The target was a UPF0113 domain-containing protein from Candidatus Marsarchaeota group 2.

Target sequence: MQGNQELRGILRPPNPDELRSFNSALEGCGATLPANYTLLVHELSYREVYVFSDTMVLRVAEQLSVKRNVYFAGIFAGSFRRGRFRLGLDLAEHLYRLGRLSSIVEVNYEEEQRFLYGRDLEGLTPRENLSTSGTVVVVNGAGDVLGLGRYDERSGRLVNLVDKGWYLRRGH

Starting minibinder sequence: SEDDEIANLIIQLLMVVRNSGSEEAKDRAMEISKEIIRGTDSSDALDMVLDVLSEMNENSPRFVEVSQTLLKRVAQQ

The two are predicted to dock like this:
């Protein structure tokens, strides 16, 4: 994720187009961001977005001269790719656990295994909160978050965007 | 020193947050870390942990909670 580049990128507020793209992505998965969260963009070779739930931490970080690392106190929200914001797993899971994300797909045991091994899922029947194509949080029957997918209502396909399987496959 | 011991304990708990396959273990490690940060009198230990957190570049919600607790605690000094 982070390269070995120096963290000399500029943390800045999002511009109007970036904010619109961010909001569109959240709307697309039935998500809302708490009103007190602050968005900052970290721009190096590509744009990353971080959200901060408490603005006091930004001022403290500046006072402590940790400018290159101020984003360590922010939740990674996602990144821009080809001019569009793509929601990342960290923020999606956070919003889900806050009850602020409704686009969810629950998978069974076989689907979970396939998804955690990096595969797309096929032939999904309609499930709760799946009414149109879009980004979904993938959960199992116990409510564990497994990753992010992109559901295509027309094909019944769930594309594996991010999964926690690398973590499980490496024997932690 | 006692400062090193406190900082190392918090850092070890953060490694559990980072590496454990158990969501419950991660939650426990996060909460214990926060409690130690809130309770310690050692500004040197807090500075050491701040340096480590800033270098780890971990932005998952659990790490952010610890980071924000640390920053708020330091600000109270």

All structures and binding outcomes described here were computed, and none was measured.

## Candidate 1: G21Y and S67K

With G21Y and S67K in place, the binder was predicted to underperform the starting design. The mutations put an aromatic ring on a binder loop and a long, positively charged side chain on helix 4. Neither design could be placed reliably on the target, so contacts offered no explanation, and the two effects could not be separated. The starting design remained the current lead.

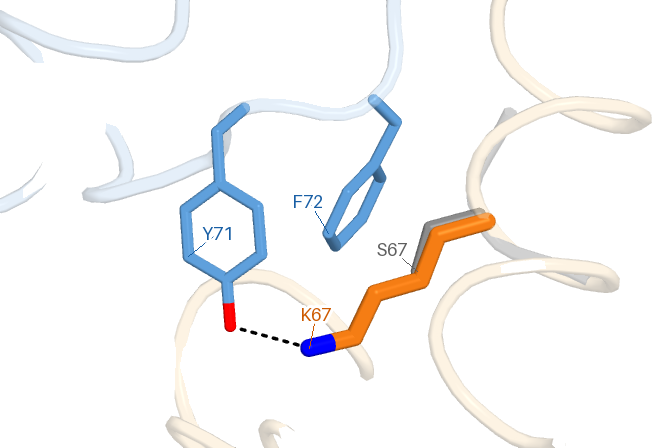
S67K near target Y71 and F72, with the old binder laid onto the new pose, the old side chain gray, the new one orange and target residues blue. In every panel, a dashed line is a polar contact in that particular model; a bond that most other predictions lack is treated as absent in the text.

## Candidate 2: N19F and N57H

The predicted affinity for N19F with N57H was compromised relative to the current lead. Two binder amides became rings, a hydrophobic one in helix 1 and a polar one at loop position 57. The binding geometry stayed uncertain, leaving no contact to account for the decline. Both mutations were dropped.

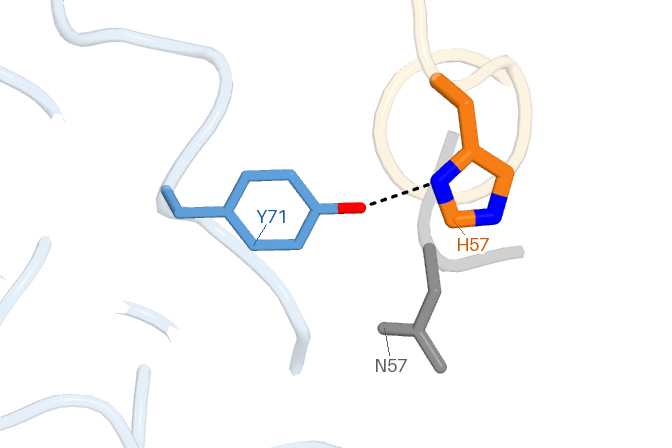
N57H beside target Y71, with the old binder laid onto the new pose.

## Candidate 3: N59K

Binding was modelled for N59K, which helped. Where the starting design had lacked a dependable placement, this one settled onto the target. The binder's new loop lysine formed a salt bridge with target E48 and lay against target F76. Lysine plausibly suited this patch because it offered a positive tip to the acid and a hydrocarbon stem to the ring. This candidate became the current lead.

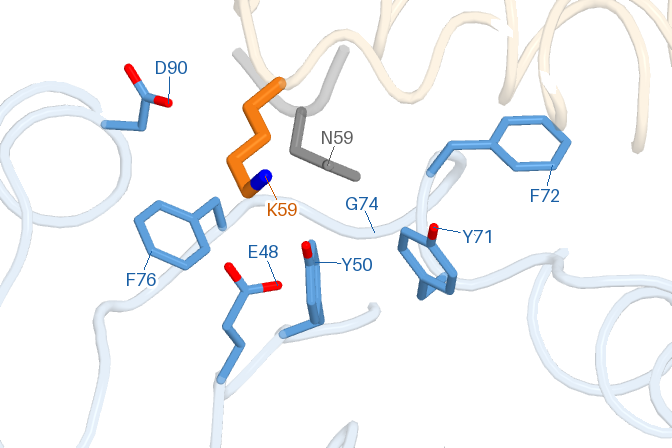
N59K among target residues including E48, Y50, F76 and D90.

## Candidate 4: E55Y and Q68L

After E55Y and Q68L, the expected affinity was far lower. In the current lead, binder E55 in helix 3 hydrogen-bonded to target N4, while binder Q68 in helix 4 touched target V57 and hydrogen-bonded to the backbone of target A73. The variant had no reliable placement. A leucine side chain cannot form that backbone bond, which may have mattered, but the bulky tyrosine could also have been responsible. Neither was kept.

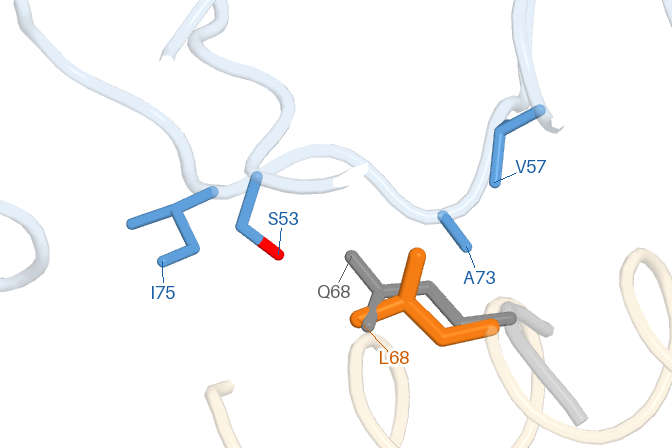
Q68L with target S53, V57, A73 and I75.

## Candidate 5: V64W

With V64W in place, the binder underperformed the current lead in the prediction. Binder V64, in helix 4, had rested against target G74, and with tryptophan the pose became uncertain. Glycine lets a partner approach the backbone closely, so a large indole probably did not fit where the compact valine had. Valine was retained.

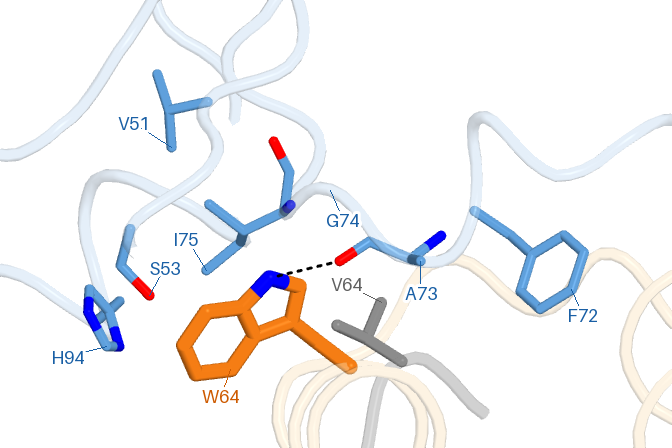
V64W with target residues including F72, A73, G74 and I75.

## Candidate 6: L50G

Computed affinity for L50G was severely compromised. From helix 3, binder L50 had reached target L64, R68 and F72, and without it the binder no longer docked convincingly. Glycine removed the whole hydrophobic side chain and is also poor at sustaining a helix, so both packing and local structure may have suffered. The current lead was unchanged.

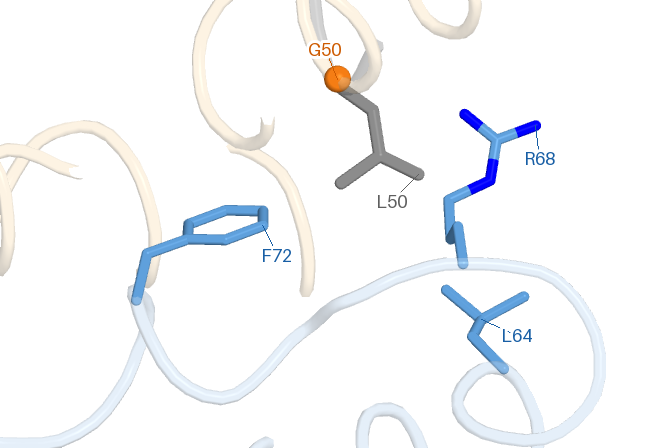
L50G facing target L64, R68 and F72.

## Candidate 7: G21Q

Binding was evaluated for G21Q, which was predicted to help greatly. This binder loop position made no persistent target contact as either glycine or glutamine. Elsewhere, binder S54 lost a hydrogen bond to the backbone of target N69, binder K59 lost its bridge to target E48, and binder L71 left target V57. The contacts therefore did not explain the gain, although an effect on the binder's own conformation was possible. G21Q joined N59K in the current lead.

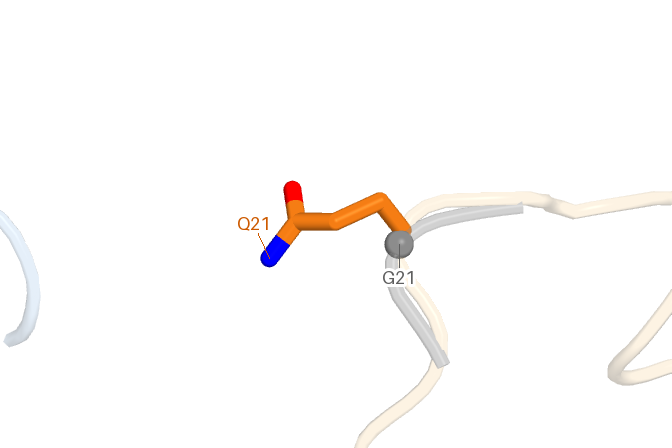
G21Q, with the old binder laid onto the new pose and no target residue near enough to draw.

## Candidate 8: S54N

After S54N, the predicted affinity was much lower. Binder S54, in helix 3, had touched target F72, and asparagine kept that contact while adding target N69. Binder K59 also regained target E48, and binder L71 regained target V57. Nothing in these additions explained the drop, a reminder that extra contacts need not mean a better design. Serine stayed.

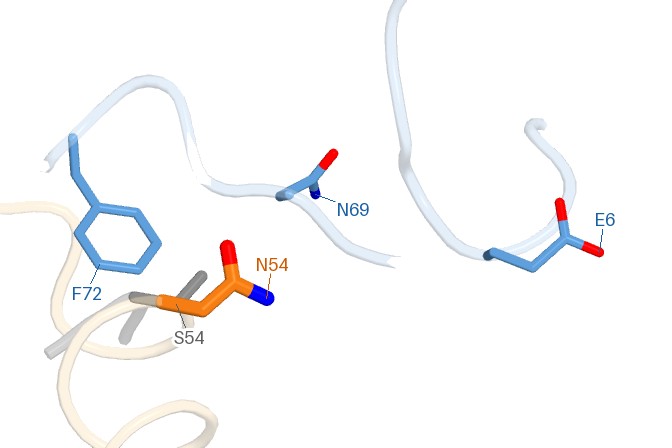
S54N with target E6, N69 and F72.

## Candidate 9: L53D

With L53D in place, the modelled binder fell far short of the current lead. Binder L53, in helix 3, had leaned on target F72, whereas aspartate found no lasting partner. The pose shifted, binder L50 and S54 also came off F72, and binder N57 lost its hydrogen bond to target Y71. A short, charged side chain was probably a poor neighbor for the aromatic ring, unsettling the surrounding patch. The mutation was rejected.

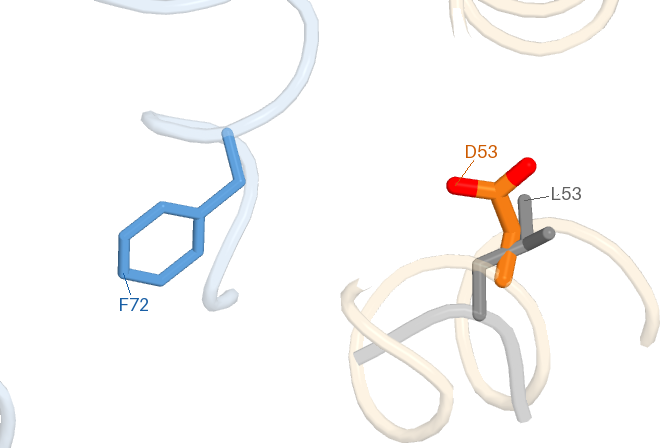
L53D beside target F72.

## Candidate 10: L50V and Q68V

Expected affinity for L50V with Q68V was heavily compromised. At binder position 50, valine still met target R68 but no longer reached F72. At position 68, it kept target V57 but lost both the contact and the backbone hydrogen bond with A73. Binder L71 traded target A61 for V70, while binder S54 gained a backbone hydrogen bond to target Y71 and binder K59 bridged to target E48. The shorter side chains apparently gave up more than these changes restored, though neither mutation was tested alone. Both were discarded.

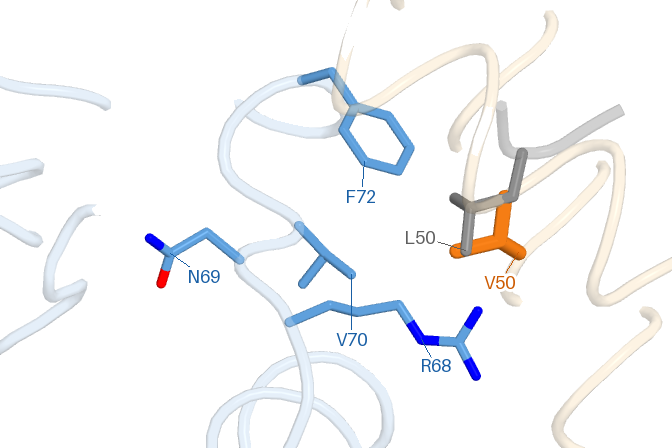
L50V with target R68, N69, V70 and F72.

## Candidate 11: E24A

Binding was computed for E24A, which hurt it substantially. Neither side chain at this position in binder helix 2 engaged the target consistently. Binder S54, L71 and K72 gained contacts with target N69, V57 and D54, respectively, which left the loss unexplained. The glutamate may have supported the binder's fold or charge balance, and it remained in the current lead.

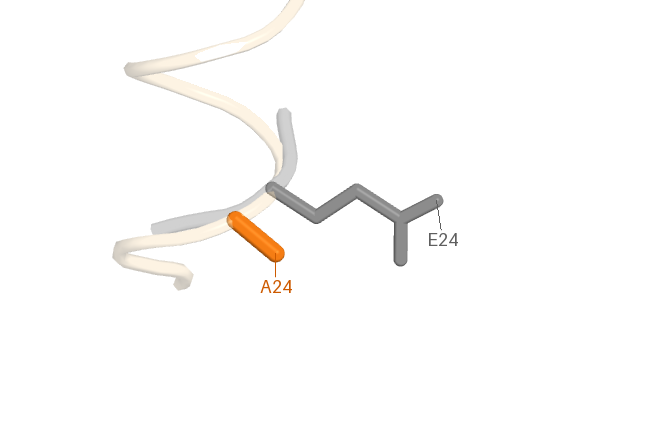
E24A, with no target residue close enough to draw.

## Candidate 12: S54L and L71G

After S54L and L71G, the modelled affinity was far lower. Binder S54 had touched target F72, and binder L71 in helix 4 had nestled against target V60, A61 and A73. The variant could not be positioned with confidence. Stripping leucine from that hydrophobic patch was a plausible cause, but crowding at position 54 could not be excluded. Neither mutation was carried forward.

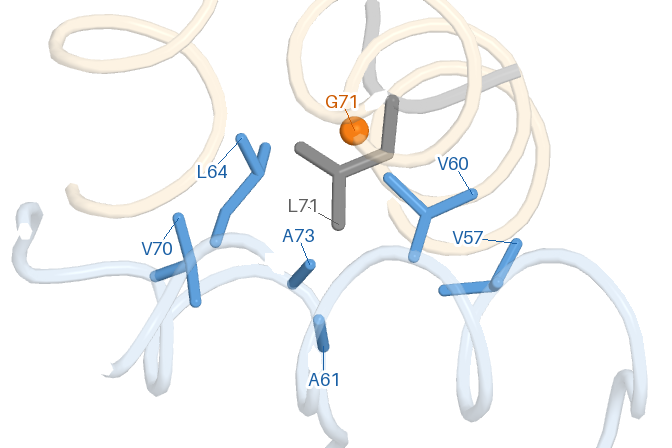
L71G among target residues including V60, A61 and A73, with the variant laid onto the earlier design's pose.

## Candidate 13: S54E

With S54E in place, the binder roughly matched the current lead in predicted binding. Glutamate preserved serine's contact with target F72, formed a salt bridge with target R68, and both touched target N69 and hydrogen-bonded to its backbone. Binder K59 and L71 recovered target E48 and V57, respectively. The charge pairing might explain why glutamate was tolerated where asparagine was not, perhaps offsetting the cost of a larger polar group. Without a clear gain, the current lead kept serine.

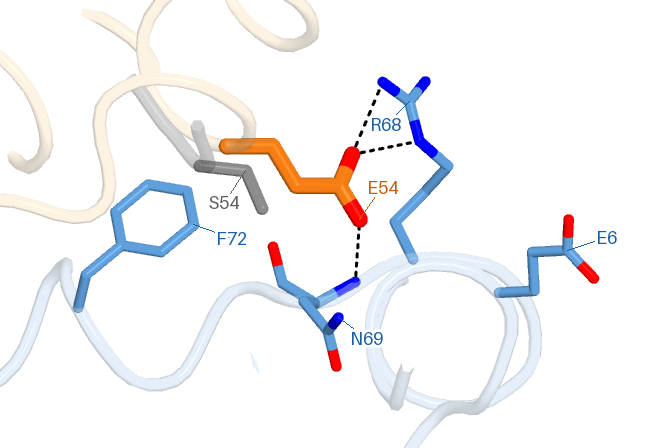
S54E with target E6, R68, N69 and F72.

## Candidate 14: D51E

Predicted affinity for D51E was sharply compromised. Both acids at this position in binder helix 3 formed a salt bridge with target R68. Binder S54, K59 and P61 gained contacts with target N69, E48 and D90, respectively, but binder L50 lost target F72. The extra methylene may have preserved the charge pair at the expense of neighboring hydrophobic packing. Aspartate was retained.

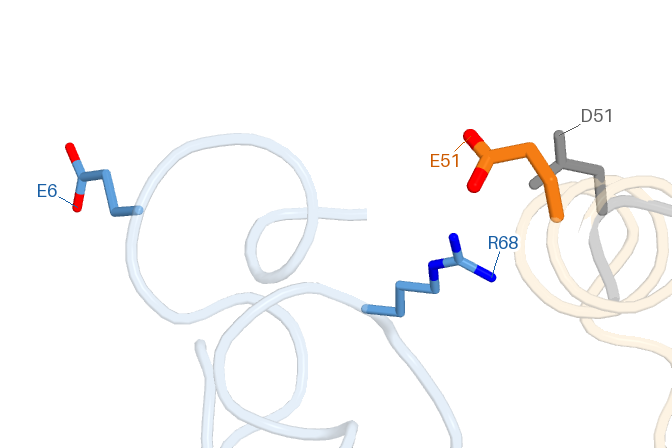
D51E with target E6 and R68.

## Candidate 15: D51Y and S54I

Binding was modelled for D51Y with S54I, which together hurt it badly. Binder D51 had paired with target R68 and binder S54 had met target F72, but the variant had no trustworthy pose. Tyrosine removed the negative charge and isoleucine added branched bulk one helical turn away. Either could have disrupted the fit, and both were dropped.

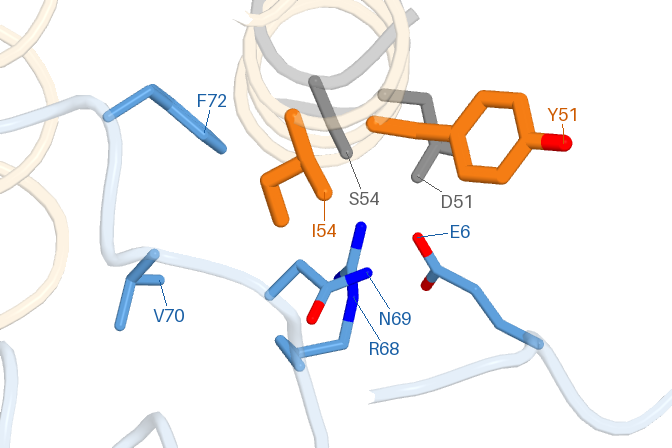
D51Y and S54I near target residues including R68, N69 and F72, with the variant laid onto the earlier design's pose.

## Candidate 16: I11T and P61M

After I11T and P61M, the predicted affinity was higher. Binder position 11, in helix 1, had no sustained target contact before or after. In helix 4, binder P61 had likewise lacked a partner, but methionine reached target I75, and the salt bridge from binder K59 to target E48 returned. The flexible, nonpolar side chain may have extended the hydrophobic interface, although its effect was not isolated from that of I11T. Both mutations entered the current lead.

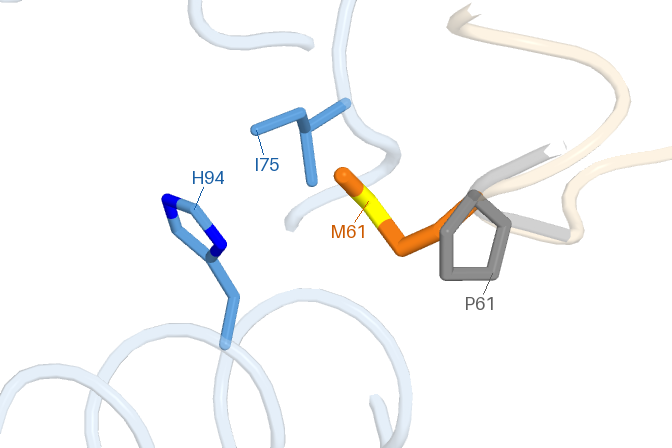
P61M with target I75 and H94.

## The resulting design

Candidate 16 was the best overall. It carried I11T, G21Q, N59K and P61M, had a confidently modelled interface, and was predicted to bind far better than the starting design.

Final sequence: SEDDEIANLITQLLMVVRNSQSEEAKDRAMEISKEIIRGTDSSDALDMVLDVLSEMNEKSMRFVEVSQTLLKRVAQQ

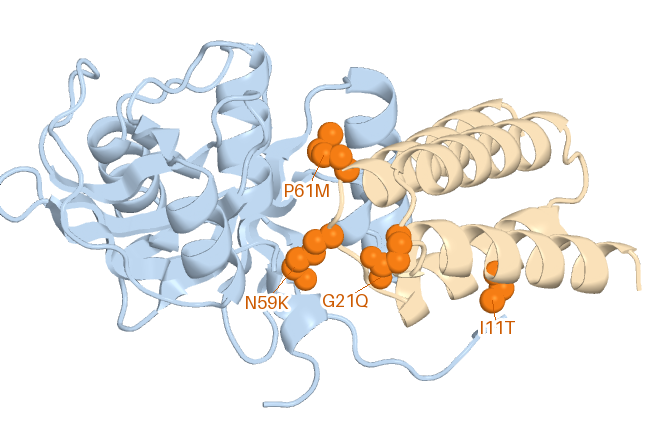
The whole final complex, with the target pale blue, the binder pale orange and the side chains that differ from the start as orange spheres.

## What the predictions favored

The predictions favored a binder that engaged this target through helices 3 and 4 and the loop between them. On helix 3, leucines at binder positions 50 and 53 covered target F72, while binder D47 and D51 paired with target R68. Position 51 preferred aspartate even to glutamate. Position 54 suited serine and tolerated glutamate, but not asparagine.

In the loop, binder N57 offered a hydrogen bond to target Y71. Lysine at binder position 59 complemented target E48 and F76, although its salt bridge came and went without tracking the outcomes.

Helix 4 supplied a largely nonpolar face, with binder M61 on target I75, compact binder V64 on target G74 and I75, binder L71 on target V60 and A61, and binder A75 on target M56. Among its polar residues, binder S67 lay against target F72 and A73, binder Q68 bonded to the backbone of target A73, and binder K72 paired with target D54. Away from the interface, binder Q21 and E24 were favored for reasons the contacts did not reveal.

The single mutations argued against removing the binder's side chain at 50, putting an acid at 53 or adding a large ring at 64. Paired mutations suggested, less firmly, keeping the amide at 68 and the leucine at 71. Overall, predicted binding favored well-fitted hydrophobic cover around target F72, flanked by complementary charges, over simply accumulating contacts.